The target is an HTH lysR-type domain-containing protein from Gammaproteobacteria.

Target sequence: MKLQQLRYIWEVNRHNLNVSATAQSLFTSQPGISKQIRLLEDELGVEIFARSGKHLTRVTPAGQSIIDLAGQVLRLTDNIKQVAQGA

Starting minibinder sequence: SRVRRQMQAQADFYNALRARVKAVQPDPAQAERDLDELDQIQLDFNEDVDDIDSGDDAAIRRLLRQAMDRHADFIRRHGDGDMQPALDEVRRL

Co-folded model of the target and the binder:
Amino acid sequence: MKLQQLRYIWEVNRHNLNVSATAQSLFTSQPGISKQIRLLEDELGVEIFARSGKHLTRVTPAGQSIIDLAGQVLRLTDNIKQVAQGA
Amino acid sequence: SRVRRQMQAQADFYNALRARVKAVQPDPAQAERDLDELDQIQLDFNEDVDDIDSGDDAAIRRLLRQAMDRHADFIRRHGDGDMQPALDEVRRL
């Protein structure tokens, strides 16, 4: 599990499941984000987002809990960096 | 800002190279391996940028040069020399 994968699910949720807008915001590709999200879902054994074809339609119940935890992990990594800067 | 424009140009080049690889590789399995390598270059770059503190523009520009160097190596190894002029244009920014 990679921090960038947690960033991707967090940012996709913040962009209302618009993966293309998320990719543009994060200076990457929509297929690259979709692949990393699918790899994370495969590792965890659950879907985070429901799909219709290639489009994300909603956040699953498990997905909402995972995204909330991802936001906390990302905030804690920022806090670690801030402590190091203040030292 | 200049650094944000440079970041956008790098991302535009990565997306153009990605589309080119998909369009010209006739073997789907080889195309997927090539795209996986290219996507890893971009993932590594974005992870490194995410670690840069305080808007350190010089550090970001150094990472941009490193990413473009990896793209140049990718083009050379996969014989996609048609993309070299576009890569050179991004490097001039």

All structures and outcomes here are computed predictions, and none has been checked by experiment.

## Step 1: Met7Leu and Tyr14Phe

Swapping in Met7Leu and Tyr14Phe on the binder's first helix is predicted to be strongly deleterious. Originally, Met7 rests on target Phe27, while Tyr14 lies against target Thr28 and Ser29 and hydrogen-bonds to the serine. The variant cannot be placed reliably, and the pair alone does not show which swap is responsible.

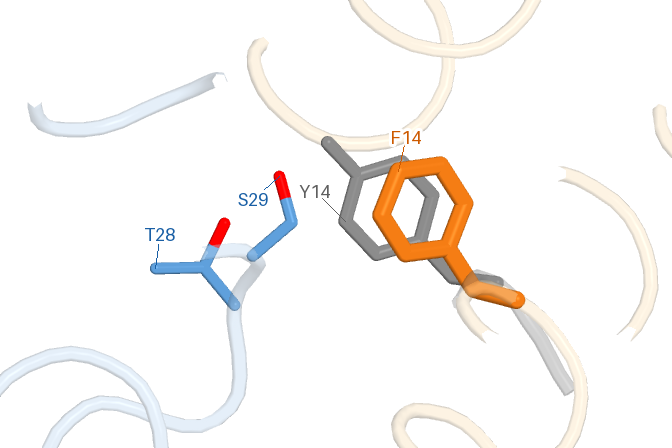
Tyr14Phe beside target Thr28 and Ser29, with the old side chain gray, the new one orange and target residues blue. Throughout, dashed lines are the polar contacts of just the one model drawn; the discussion ignores those that don't recur across predictions.

## Step 2: Tyr14Phe

On its own, Tyr14Phe is predicted to be deleterious, again leaving the pose uncertain. Phenylalanine keeps the ring but lacks the hydroxyl, so the hydrogen bond to target Ser29 probably matters. The milder loss suggests that Met7Leu added harm in the pair.

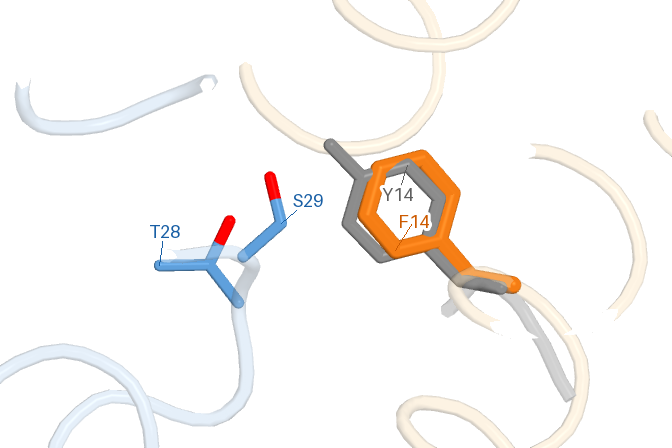
Tyr14Phe with target Thr28 and Ser29.

## Step 3: Glu47Leu

Glu47Leu, on the second helix, is predicted to be strongly deleterious. The glutamate lies against target Gln4, and with leucine no dependable complex emerges. A hydrocarbon side chain may be a poor partner for this polar patch.

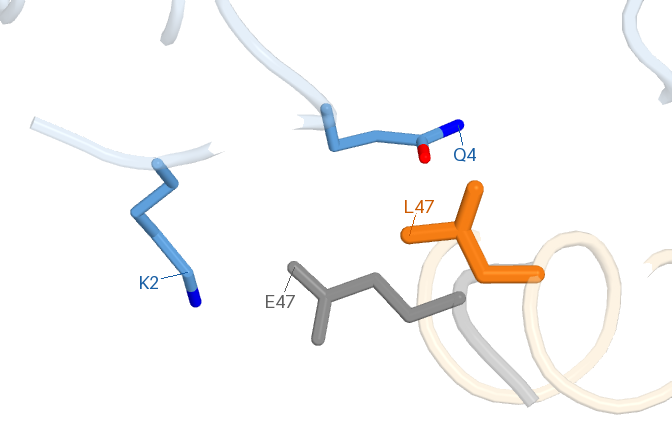
Glu47Leu laid onto the earlier pose, near target Lys2 and Gln4.

## Step 4: Asp36Glu

The prediction for Asp36Glu, also on the second helix, is deleterious. Asp36 forms a salt bridge with target Lys35, whereas the variant's placement is uncertain. Since the charge is conserved, the extra methylene is the likely problem.

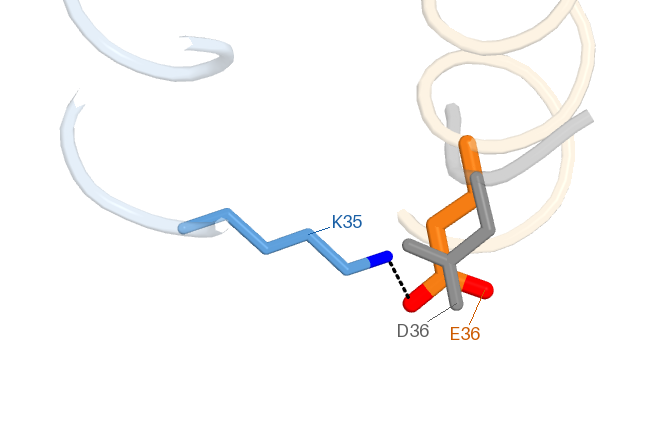
Asp36Glu with target Lys35.

## Step 5: Glu47Val

Glu47Val is predicted to be strongly deleterious. No trustworthy pose shows what becomes of the contact with target Gln4. Valine is a poor helix former, but leucine also fared badly, so losing the polar, charged group is the simpler explanation.

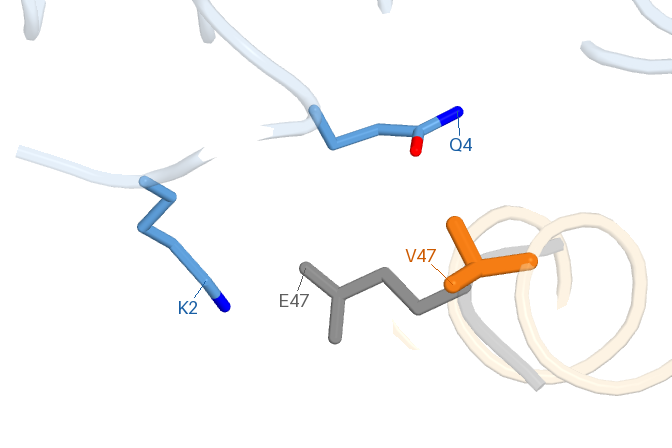
Glu47Val laid onto the earlier pose, near target Lys2 and Gln4.

## Step 6: Tyr14Asp and Glu47Gln

Together, Tyr14Asp and Glu47Gln are predicted to be strongly deleterious. One removes the ring covering target Thr28 and Ser29, and the other removes the charge beside target Gln4. The resulting complex is too uncertain to read, and the two effects cannot be separated.

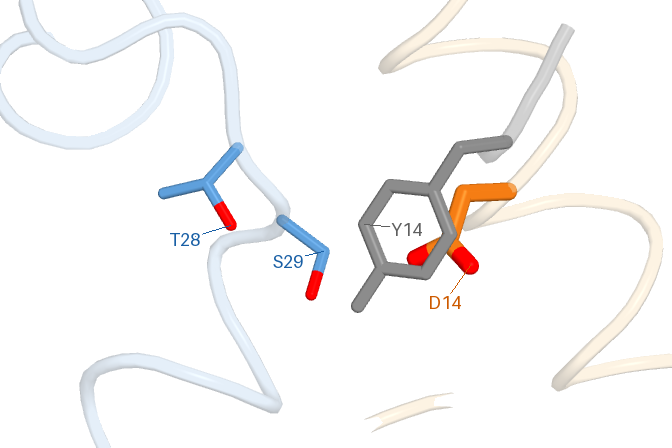
Tyr14Asp with target Thr28 and Ser29.

## Step 7: Arg18Glu and Ser54Asn

A strongly deleterious effect is predicted for Arg18Glu with Ser54Asn. Arg18, on the first helix, leans on target Pro31, while Ser54 sits in a loop without a consistent partner. Reversing an interface charge seems the likelier cause, but neither swap is isolated and the variant has no reliable placement.

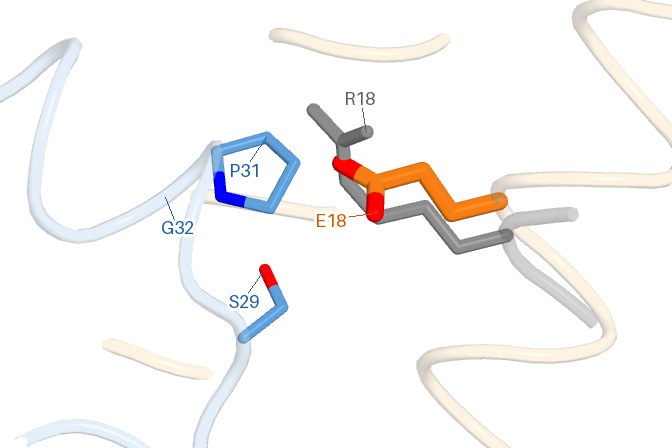
Arg18Glu near target Ser29, Pro31 and Gly32.

## Step 8: Leu43Phe

Leu43Phe, on the second helix of the still unchanged starting design, is predicted to be strongly beneficial. Leucine touches only target Gln4, whereas phenylalanine also reaches Lys2, Tyr8 and Gln36. The broad ring appears to fill space that leucine leaves open. Binder Asp50 also settles against target Arg7. This becomes the best design so far.

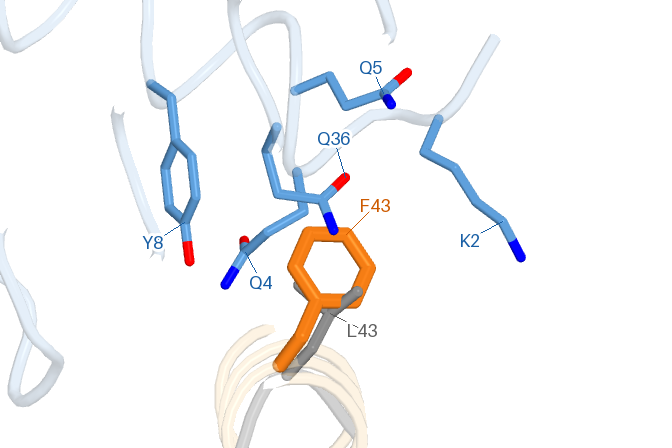
Leu43Phe among target Lys2, Gln4, Gln5, Tyr8 and Gln36.

## Step 9: Asp39Glu

Added to the Phe43 design, Asp39Glu is predicted to be strongly deleterious. This second-helix aspartate only grazes target Ser29 and Gly32. Glutamate presses against Gly32, forms a salt bridge with Lys35 and hydrogen-bonds to Gln36, while binder Asp50 loses its packing against target Arg7. These mostly attractive changes do not explain so large a loss.

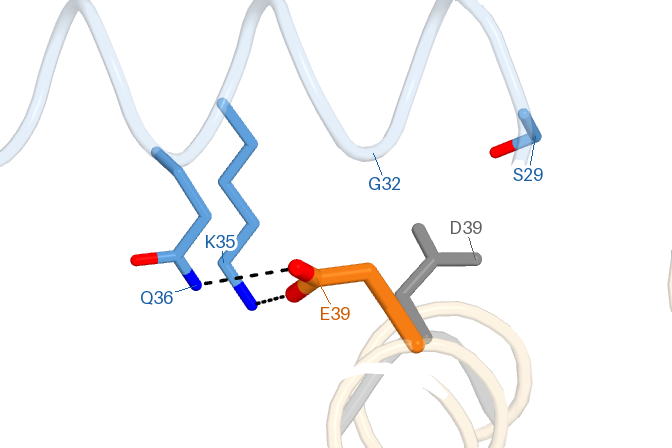
Asp39Glu with target Ser29, Gly32, Lys35 and Gln36.

## Step 10: Asn46Leu

Asn46Leu, on the second helix, is predicted to be neutral and is not kept. Asparagine hydrogen-bonds to the backbone of target Leu26 and Phe27, and leucine trades this for packing against Phe27. Binder Gln42 and Asp50 lose their packing against target Thr28 and Arg7, respectively. The gain and losses plausibly cancel.

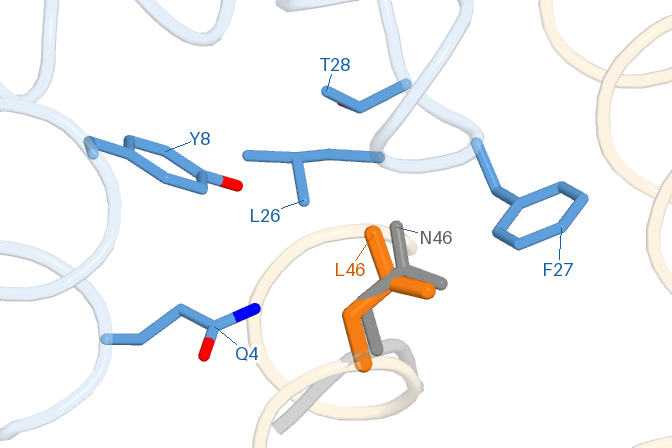
Asn46Leu near target Gln4, Tyr8, Leu26, Phe27 and Thr28.

## Step 11: Tyr14Ser and Arg18Trp

Combining Tyr14Ser with Arg18Trp is predicted to be strongly deleterious. Serine probably cannot match tyrosine's reach toward target Thr28 and Ser29, and tryptophan may crowd target Pro31, where arginine rested. Without a dependable pose, either remains possible.

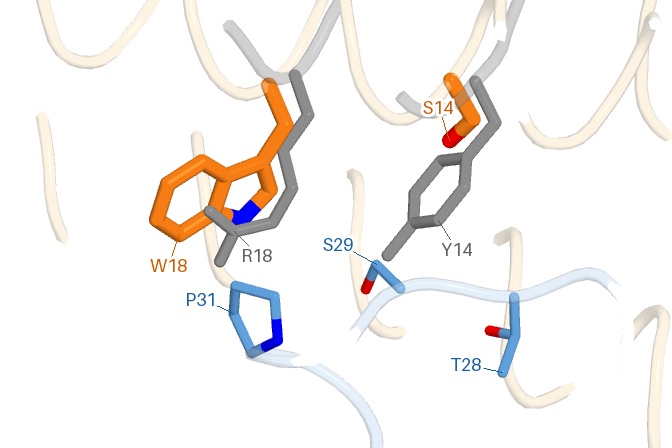
Tyr14Ser and Arg18Trp with target Thr28, Ser29 and Pro31.

## Step 12: Gly55Asp

The loop swap Gly55Asp is predicted to be neutral. Neither residue engages the target consistently, which may be why the added charge matters little. Glycine stays.

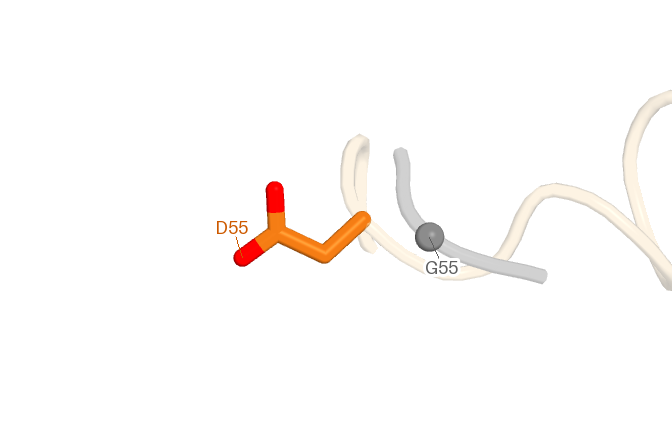
Gly55Asp, with no target residue close enough to draw.

## Step 13: Asn46Leu and Asp50Glu

Asn46Leu paired with Asp50Glu, both on the second helix, is predicted to be beneficial. Leu46 gives up asparagine's hydrogen bonds to the target backbone and nestles against Gln4, Phe27 and Thr28. Glu50 keeps aspartate's salt bridge to target Arg7, packs against Leu3 instead of Arg7 and makes a backbone hydrogen bond to Lys81.

Nearby, binder Phe43 gains target Gln5, and Glu47 gains contact with target Lys2 and a hydrogen bond to the Gln4 backbone. Binder Gln42 loses its packing against target Thr28, Asp51 its salt bridge to Lys81, and Asp53 its hydrogen bond to Gln85. Since Asn46Leu alone was neutral, the gain presumably needs the longer acid, either by itself or together with leucine. Both swaps are carried forward.

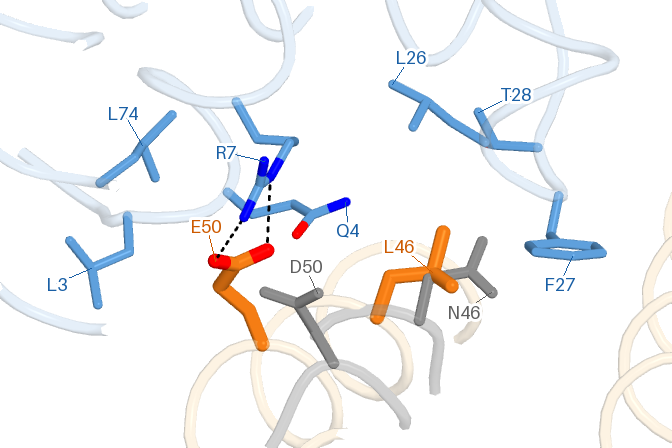
Asn46Leu and Asp50Glu with target Leu3, Gln4, Arg7, Leu26, Phe27, Thr28 and Leu74.

## Step 14: Asp53Asn

For Asp53Asn, the prediction is neutral. The loop aspartate only brushes target Lys81 and Gln85, while asparagine hydrogen-bonds to Gln85. Such a peripheral bond may offer little over bonding to water, and the swap is dropped.

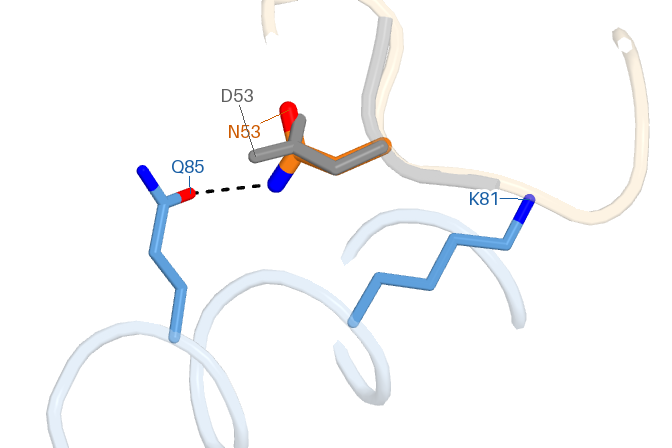
Asp53Asn with target Lys81 and Gln85.

## Step 15: Gln10Leu

Gln10Leu, on the first helix, is predicted to be beneficial and joins the best design so far. Neither side chain holds a contact with the target, but binder Asp39 gains a salt bridge to target Lys35, and Glu50 now meets target Gln4. The effect looks indirect, perhaps through leucine steadying the binder's helices.

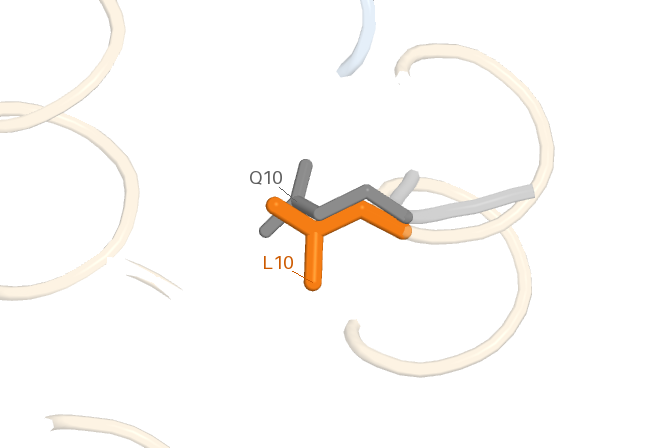
Gln10Leu, with no target residue within drawing range.

## Step 16: Leu46Ile and Glu47Asn

Leu46Ile with Glu47Asn is predicted to be strongly deleterious. Isoleucine keeps target Phe27 but exchanges Gln4 for Leu26, and the shorter, uncharged Asn47 lets go of target Lys2 and Gln4. Binder Phe43 loses target Lys2 and Gln5, Glu32 replaces Asp39 in bridging to target Lys35, and Asn15 gains target Ser29. The result fits the earlier sensitivity of position 47, although isoleucine may contribute.

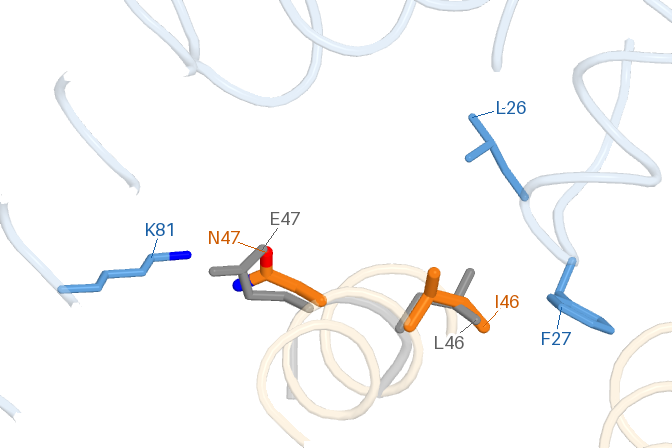
Leu46Ile and Glu47Asn with target Leu26, Phe27 and Lys81, the old binder laid onto the new pose.

## Step 17: Ala72Gly

On the third helix, Ala72Gly is predicted to be strongly deleterious. Neither residue has a lasting target contact, yet binder Tyr14 loses its hold on target Thr28 and Ser29, while Gln42 regains Thr28. Flexible glycine may loosen the fold that positions the tyrosine.

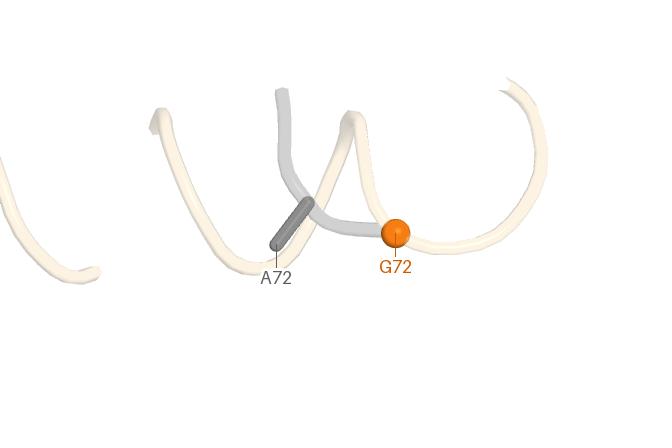
Ala72Gly, with no target residue near enough to show.

## Step 18: Asp39Glu and Glu50Lys

The pair Asp39Glu and Glu50Lys is predicted to be strongly deleterious. Position 39 loses its salt bridge to target Lys35 and merely skims the surface. Lys50 trades the bridge to target Arg7 for one to Asp78, but brings positive charge close to Arg7 and Lys81. The pose shifts, binder Arg4 and Gln8 leave target Phe27, and Arg18 replaces Tyr14 in hydrogen-bonding to target Ser29. Repulsion is a plausible cause, but Asp39Glu was already harmful alone in an earlier design.

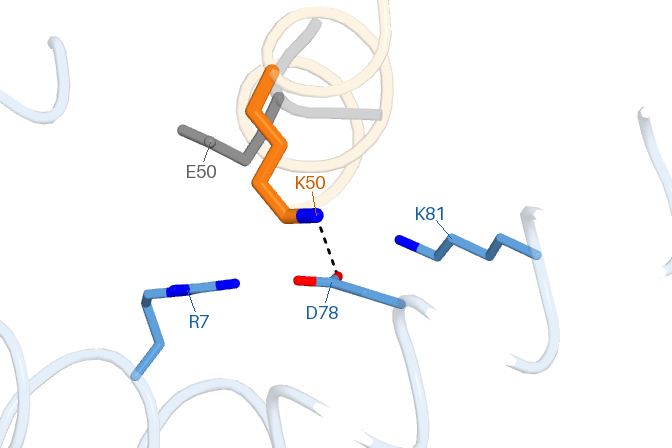
Glu50Lys with target Arg7, Asp78 and Lys81, the old binder laid onto the new pose.

## What the target wants

The best design overall carries Gln10Leu, Leu43Phe, Asn46Leu and Asp50Glu. It is predicted to be far better than the start, with a confidently modelled interface.

Final sequence: SRVRRQMQALADFYNALRARVKAVQPDPAQAERDLDELDQIQFDFLEDVEDIDSGDDAAIRRLLRQAMDRHADFIRRHGDGDMQPALDEVRRL

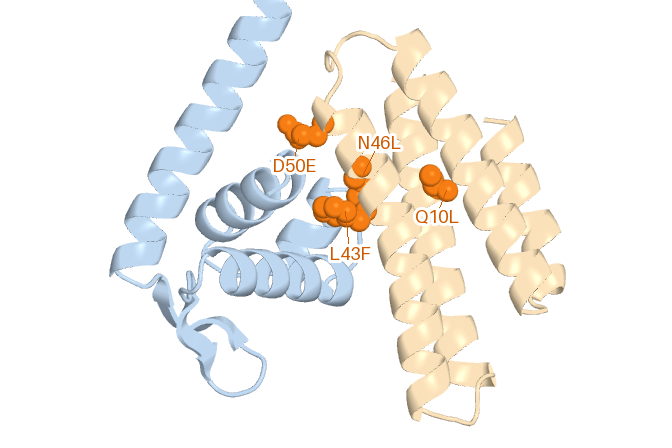
The final complex, with the target pale blue, the binder pale orange and side chains that differ from the start as orange spheres.

On the binder's first helix, the predictions favor keeping Arg4, Met7, Gln8 and Ala11 around target Phe27, and Tyr14, Asn15 and Arg18 along target Thr28 to Pro31. Of these, only Tyr14 is tested alone, and its hydroxyl appears to matter.

On the second helix, they favor an aromatic ring at 43, the largest gain, and glutamate at 47 beside target Lys2 and Gln4. They also favor leucine at 46 against target Phe27 when paired with glutamate at 50 facing target Arg7, and short aspartates at 36 and 39 for target Lys35. Away from the interface, leucine at 10 and alanine at 72 are preferred, while the loop swaps at 53 and 55 make little difference.

The predictions argue against aliphatic residues at 47, longer acids at 36 or 39, glycine at 72 and, less certainly, positive charge at 50.